What makes a better minibinder for a bacterial clan AA aspartic protease?

The problem at this site is that it asks for two kinds of chemistry at once. One edge is an exposed strand whose backbone can pair with a strand from the binder. Beside it lies a shallow, greasy surface of valine, alanine and glycine, with little for a side chain to grip except its shape. Around both sit several arginines and a few acids, so a charge in the wrong place can be costly.

The target is a clan AA aspartic protease from Bacteria, and the binder is a 70-residue minibinder. Nothing here was measured: the complexes are predicted structures, and each binding effect is a judgement from how the predicted interface scores.

Target sequence: MGETHVDVTIRNPAERHRCWEGSFLVDTGATDSQVPRRHLEAIGLRPVGSREYVLADGRVSRAEVTVAEIEFVGTVTGGAVIFGEDEAEPLLGLTALESTGFDVDPVDGQLKQTRRLRR
Starting binder sequence: MRPIGSDPNFDRALRLGQRFLREPDEIPFEDFEREFFELIKNLSPEMREAPIAWFNTVKEYYEARERAKQ

Backbone model:
């Protein structure tokens, strides 16, 4: 079982023709998605605030965030997106996955949409 | 990586928009709109800007969906 990558389009909600597409690592350990800063800036997104994050090793880090459209596998959502380092790997985070009903199948490592039938 | 110390109403508004986009029949649009703006009303003007742009995007998707039904 290896890493799962998916093509994602990040779109500026205020200027929706401005977008960036990349291959994102699916990372359910990350609450918010992350994109290299240069790509967010290139599509006109600016930081709207900073957040403190607890990293996997328990240390605290501070990062600037914005709000963007997040589209992948024919489904659109949106949410907070971290301004990552210019060399950072783009990450597709848990809130984007949960809001679209997608998850990583632990058997084959593929991104699958989980559907729950409710009356 | 998990956020700490963030404004909970900012996050609640973003999640409300995500939920409405996924499940637009769960509540009327007018109730979604009211709840969304209630959550962001006390955020600073700078912090409200991006959530409002996000709200308008959700509204555009909703309106397009409604037109397609007719």
């Amino acid at each position: 079982m290896g890493e799962t990558h998916v093509d994602v389009t990040i779109r500026n909600p205020a200027e929706r023709h401005r977008c960036w597409e990349g291959s994102f690592l699916v990372d359910t350990g990350a609450t918010d998605s992350q994109v290299p800063r240069r790509h967010l800036e290139a599509i006109g997104l600016r930081p709207v605030g900073s957040r403190e994050y607890v990293l996997a090793d328990g240390r605290v880090s501070r990062a600037e965030v914005t709000v963007a459209e997040i589209e992948f596998v024919g489904t659109v959502t949106g949410g907070a997106v971290i301004f990552g380092e210019d060399e950072a790997e783009p990450l597709l985070g848990l809130t984007a996955l949960e809001s679209t009903g997608f998850d990583v199948d632990p058997v084959d490592g593929q991104l699958k949409q989980t559907r729950r039938l409710r009356r | 990586m998990r956020p700490i110390g963030s404004d909970p109403n900012f996050d609640r508004a973003l999640r409300l928009g995500q939920r409405f986009l996924r499940e637009p029949d769960e509540i009327p649009f007018e109730d979604f709109e009211r709840e969304f703006f209630e959550l962001i009303k006390n955020l600073s003007p700078e912090m409200r800007e991006a959530p409002i742009a996000w709200f308008n995007t959700v509204k555009e998707y909703y309106e397009a969906r409604e037109r397609a039904k007719q």

In the starting model, binder residues Met1 to Ile4 run along target residues Thr31 and Glu52 to Val54. Helix 1 (Phe10, Leu14, Gln18, Leu21) and helix 3 (Ala50, Trp54, Thr57, Tyr61) cover the greasy surface around target Val67 and Gly78. Each mutant below is built on the working design, meaning the best one so far.

1. The first mutant is L14N, in helix 1. As a result of L14N, affinity toward the target is predicted to be lost, and by a wide margin. The working design stays as it is. Leu14 sits against target Val67, Gly79 and Ala80, an entirely nonpolar patch. The model gives no trustworthy placement for Asn14, so its new contacts can't be read. The likely reason is polarity: an amide gains little from such a patch.

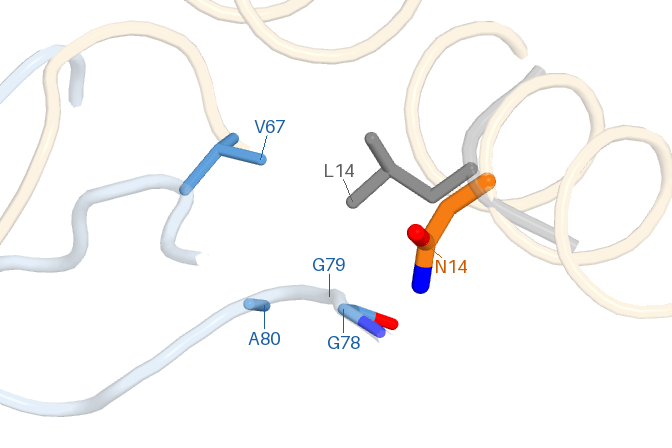
Close-up of L14N laid onto the earlier design's pose, with the old side chain gray, the new one orange and target residues Val67, Gly78, Gly79 and Ala80 blue. In every panel, a dashed line is a polar contact in that particular model; the text counts only contacts that most of the models share.

2. Next is M1W + P3K + Y61L, two edits on the N-terminal strand segment and one in helix 3. Should they be made, recognition of the target is predicted to deteriorate badly, so they are dropped. Trp1 keeps its backbone pairing with target Thr31 and reaches Ala30 and Ile82, but loses the pairing with Gly29. Lys3 gives up Thr31 and lies near Arg51, a like charge. Leu61 loses Tyr61's hydrogen bonds to Arg16 and Glu69. Any of these could contribute, and the mutant can't separate them.

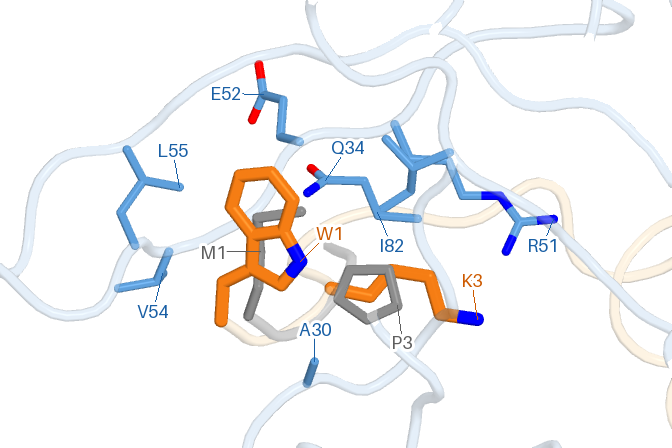
Close-up of M1W and P3K with target residues Ala30, Gln34, Arg51, Glu52, Val54, Leu55 and Ile82.

3. This mutant combines I4W + F10Y + L14D. Its affinity for the target is estimated to be far lower than that of the working design, which is kept. Ile4 had paired with Glu52 through its backbone and touched Val54 and Val60; Phe10 had covered Val48, Arg51 and Val67. None of the three new side chains is placed reliably. Asp14 would put a charge on the same nonpolar patch that Leu14 fills, a plausible cause, though the other two edits may share the blame.

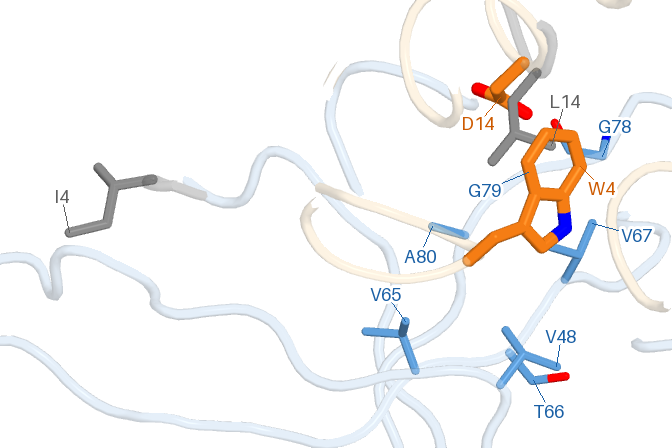
Close-up of I4W and L14D laid onto the earlier design's pose, with target residues Val48, Val65, Thr66, Val67, Gly78, Gly79 and Ala80.

4. The binder is changed by A50Q + A53N, both in helix 3. What follows for binding is, by prediction, severe impairment, and neither edit is kept. Ala50 rests on target Val48 and Val67, and Ala53 on Pro13 and Ala14. The new side chains have no dependable position in the model. Both are larger and more polar than alanine, which probably suits these close, nonpolar contacts poorly, but the pair can't be split.

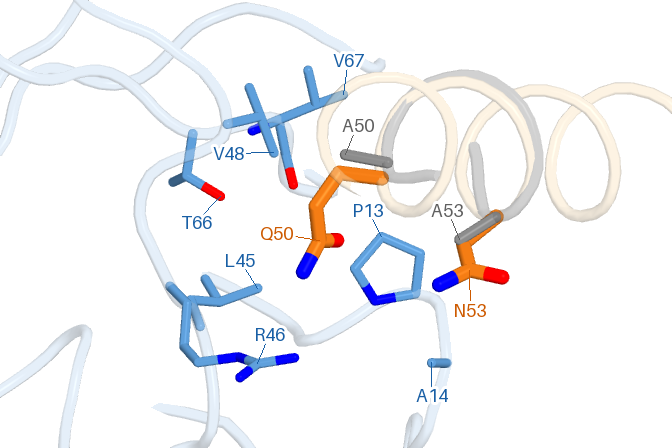
Close-up of A50Q and A53N with target residues Pro13, Ala14, Leu45, Arg46, Val48, Thr66 and Val67.

5. Tagged E60D; the binder is now predicted to bind the target about as before, and the working design keeps Glu60. In helix 3, Glu60 forms a salt bridge with target Arg16. Asp60 carries the same charge on a shorter side chain and makes only marginal contact with that arginine. The inference is that this salt bridge contributes little to the prediction.

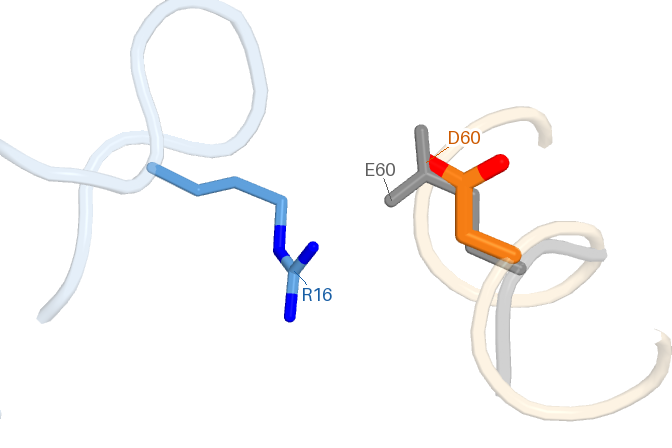
Close-up of E60D with target residue Arg16.

6. Here I4V + Q18R are made together. As a result, affinity toward the target is predicted to be gained, and the gain is large. Both edits are carried forward. Val4 keeps the backbone pairing with Glu52 and the contact with Val54, giving up only Val60. In helix 1, Arg18 still hydrogen-bonds to the backbone of Gly78 and touches Ser99, and now lies against Gly78 too. The longer side chain may help by covering more surface, but nothing isolates it from I4V.

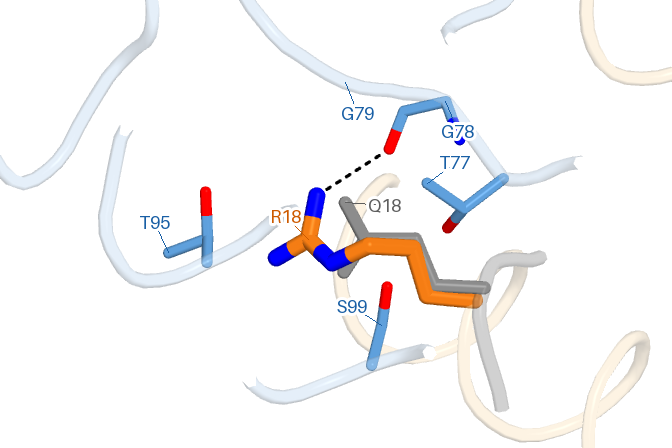
Close-up of Q18R with target residues Thr77, Gly78, Gly79, Thr95 and Ser99.

7. Should V4K + L21M be made, recognition of the target is predicted to continue essentially unaltered, so the working design stays. Lys4 holds the backbone pairing with Glu52, adds a salt bridge to that same residue and regains contact with Val60. Met21, in helix 1, swaps Thr77 for Val76. The extra salt bridge brings no visible benefit, though one edit could be masking the other.

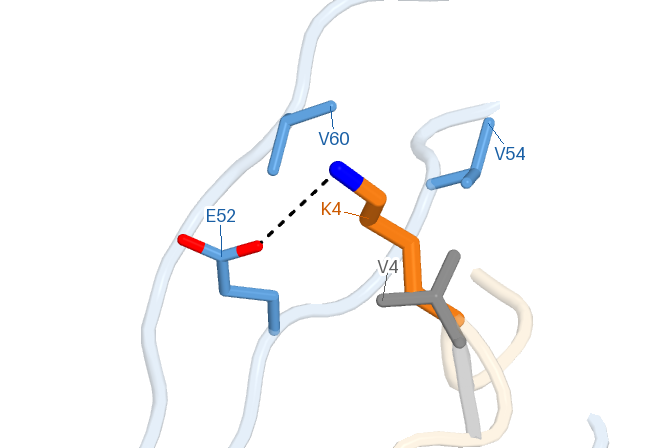
Close-up of V4K with target residues Glu52, Val54 and Val60.

8. The E46Q + A50Q variant's affinity for the target is estimated to be far lower than that of the working design, and it is set aside. Both positions are in helix 3. Gln46, like Glu46, has only slight contact with the target. Gln50 still touches Val48 and Val67, as alanine did, while Trp54 and Thr57 both lose Pro13. A bulkier residue at 50 may be disturbing its neighbours; the surviving contacts don't prove it.

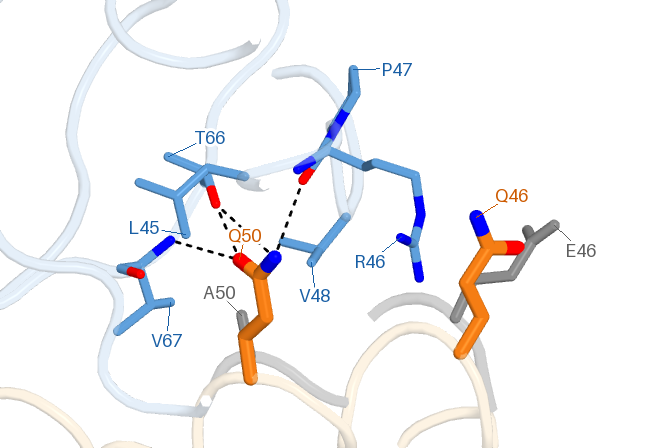
Close-up of A50Q and E46Q with target residues Leu45, Arg46, Pro47, Val48, Thr66 and Val67.

9. The binder is changed by P3L alone. What follows for binding is a predicted enhancement, clear but not huge, and Leu3 joins the working design. It keeps Pro3's contacts with target Thr31, Arg51 and Tyr53 and adds a backbone hydrogen bond to Thr31. Nearby, Gly5 now pairs with Glu52. The likely reason is that proline's backbone is poorly equipped for strand pairing, while leucine's is not, and leucine remains nonpolar.

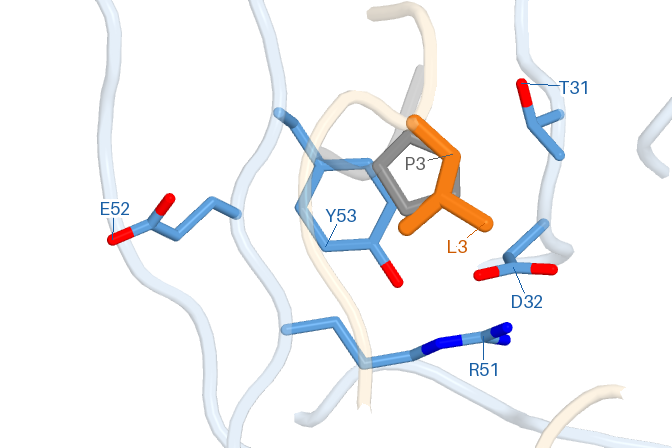
Close-up of P3L with target residues Thr31, Asp32, Arg51, Glu52 and Tyr53.

10. Tagged R22E + E46D + A50S; the binder is now predicted to bind the target far less readily, and all three edits are dropped. Arg22, in helix 1, hydrogen-bonds to the backbone of Glu98 despite lying near Arg115, a like charge. Glu22 turns that clash into a salt bridge but loses the Glu98 bond. Asp46 has slight contact with Val48, and Ser50 keeps both of Ala50's valines. The contacts don't account for so large a drop.

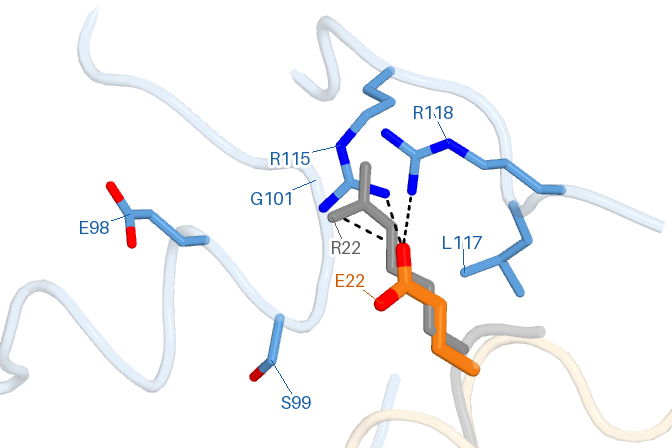
Close-up of R22E with target residues Glu98, Ser99, Gly101, Arg115, Leu117 and Arg118.

11. This mutant carries L21Y + Y62L. As a result, affinity toward the target is predicted to be heavily lost, and neither edit is kept. Tyr21 touches Val76 as well as Thr77, so it gains contact locally. Residue 62, in helix 3, has no steady target contact either way. The losses are nearby: Leu14 leaves Gly79, Arg22 loses its bond to Glu98, and Tyr61 loses Arg16. The larger ring at 21 may crowd its surroundings, but that is only a guess.

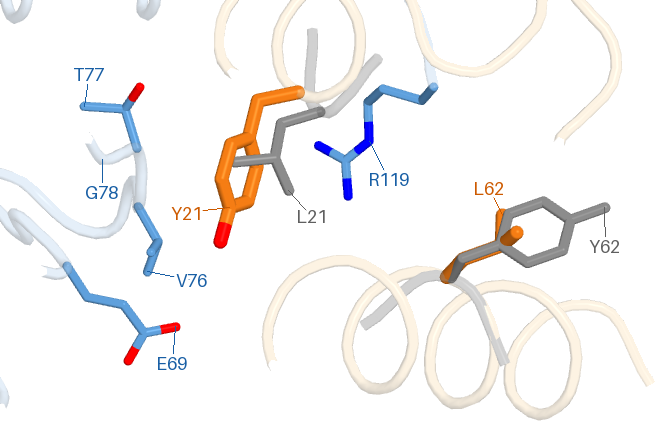
Close-up of L21Y and Y62L with target residues Glu69, Val76, Thr77, Gly78 and Arg119.

12. Should G5N be made, recognition of the target is predicted to continue unaltered, and the working design keeps Gly5. Asn5 preserves the backbone pairing with Glu52 and adds a hydrogen bond and packing to the same residue. The contacts alone don't say why these additions bring no gain.

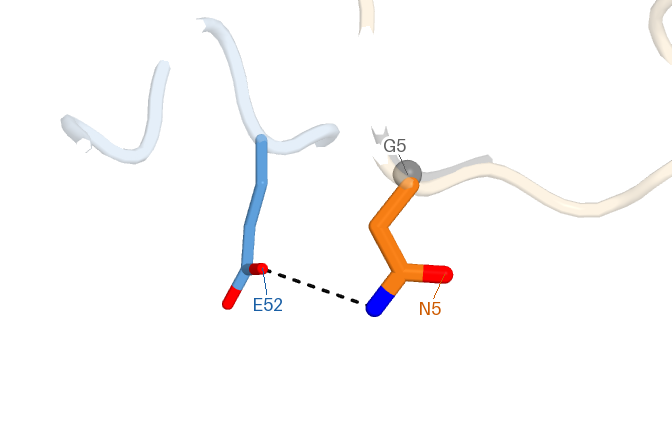
Close-up of G5N with target residue Glu52.

13. The L3K + R65H variant's affinity for the target is estimated to be far lower than that of the working design, which stands. Lys3 loses the backbone bond and the packing at Thr31 and sits near Arg51. Residue 65, in helix 3, has at most a faint contact with Arg119, and His65 has none. Like charges at position 3 are the probable problem, as they may have been in mutant 2.

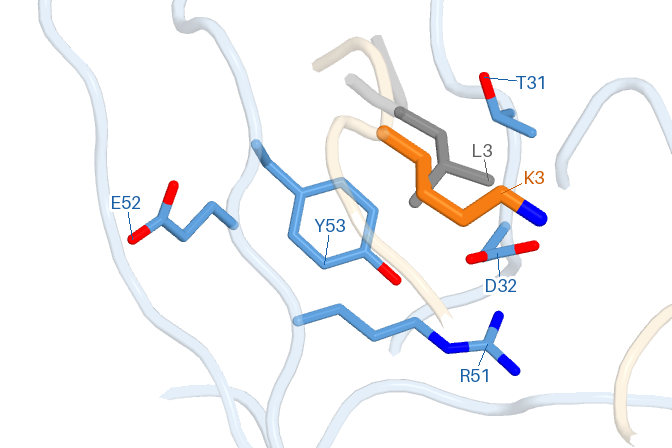
Close-up of L3K with target residues Thr31, Asp32, Arg51, Glu52 and Tyr53.

14. The binder is changed by R22D + E60D + Y61R. What follows for binding is, by prediction, severe impairment, so the working design is unchanged. The whole pose shifts. Asp22 trades the Glu98 bond for a salt bridge with Arg119. Arg61 gains a salt bridge with Glu69 but crowds Arg16 with a like charge, and Gly5 loses its pairing with Glu52. Since E60D alone was neutral, suspicion falls on the other two, without separating them.

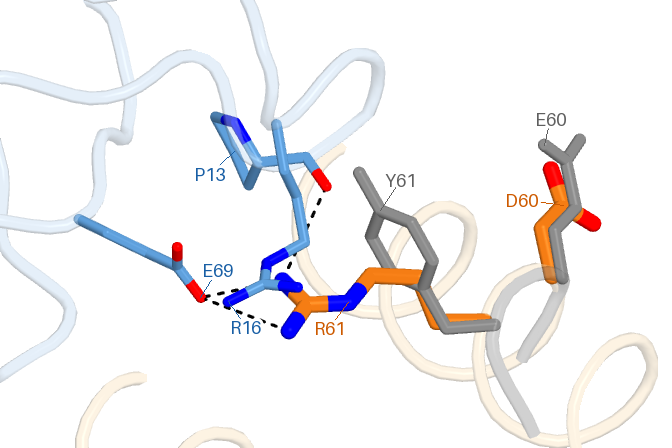
Close-up of Y61R and E60D, the old binder laid onto the new pose, with target residues Pro13, Arg16 and Glu69.

15. Tagged E46D + P51M + E60D; the binder is now predicted to bind the target more readily, a clear gain, and all three edits are carried forward. Asp46 packs against Val48, and Met51 keeps Pro51's contact with Val67. Residue 60 has no steady contact before or after. Phe10 gains Arg51 and Ala80, while Leu14 gives up Val67 and Ala80. Methionine's flexible, nonpolar side chain fits this surface, but the gain can't be assigned to it alone.

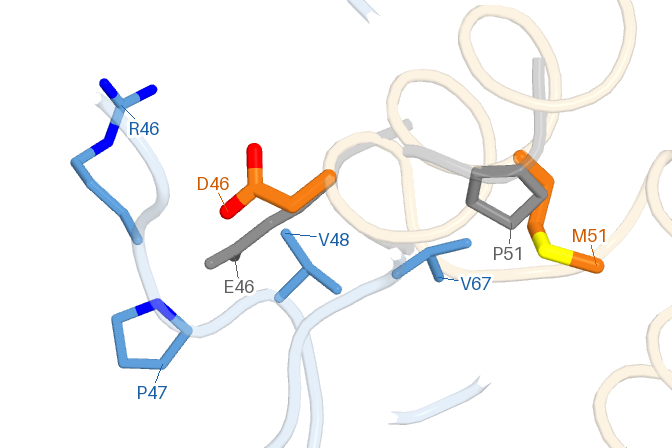
Close-up of E46D and P51M with target residues Arg46, Pro47, Val48 and Val67.

16. The last mutant is L3F + D11E. As a result, affinity toward the target is predicted to be lost, plainly though not drastically, and the working design stands. Phe3 keeps every contact Leu3 had, and Glu11 keeps Asp11's salt bridge with Arg51. What goes is around them: Arg2 loses Thr28 and Gly29, and Ser6 its hydrogen bond to Arg51. Extra bulk at either position could be responsible.

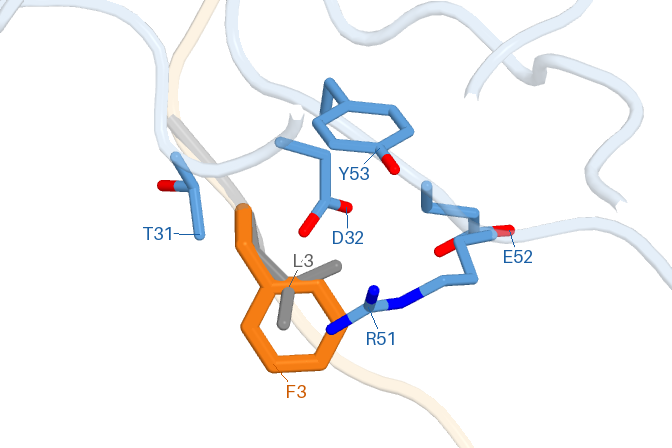
Close-up of L3F with target residues Thr31, Asp32, Arg51, Glu52 and Tyr53.

The best design overall is therefore mutant 15, predicted to be far better than the start. It carries P3L, I4V, Q18R, E46D, P51M and E60D.

Final binder sequence: MRLVGSDPNFDRALRLGRRFLREPDEIPFEDFEREFFELIKNLSPDMREAMIAWFNTVKDYYEARERAKQ

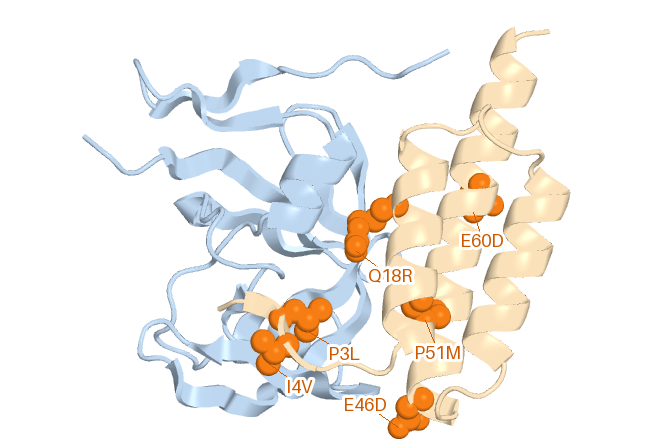
The whole final complex, target pale blue and binder pale orange, with the side chains that differ from the start as orange spheres.

What does this target want from a binder? The predictions favor a first strand, residues 1 to 5, that pairs by backbone with target Thr31, Glu52 and Val54. Position 3 does best with leucine; lysine appears only in mutants that do far worse, and phenylalanine only in one that does worse. Position 4 seems tolerant, provided its backbone pairing survives.

On helix 1, position 14 should stay nonpolar, since asparagine alone is costly there. Arg18 belongs to a strongly improved pair, and Asp11 offers a salt bridge to Arg51. Arg22 is best left alone: both acids tried there came in failing combinations, even though they formed salt bridges.

On helix 3, a small alanine at 50 looks safest, as glutamine and serine appear only in losing mutants. Met51 adds a nonpolar contact with Val67, and Tyr61 suits the mixed Arg16 and Glu69 corner better, it seems, than leucine or arginine. Avoid polar groups on the valine and glycine surface and positive charge beside Arg51, and don't count on an added salt bridge to improve the prediction.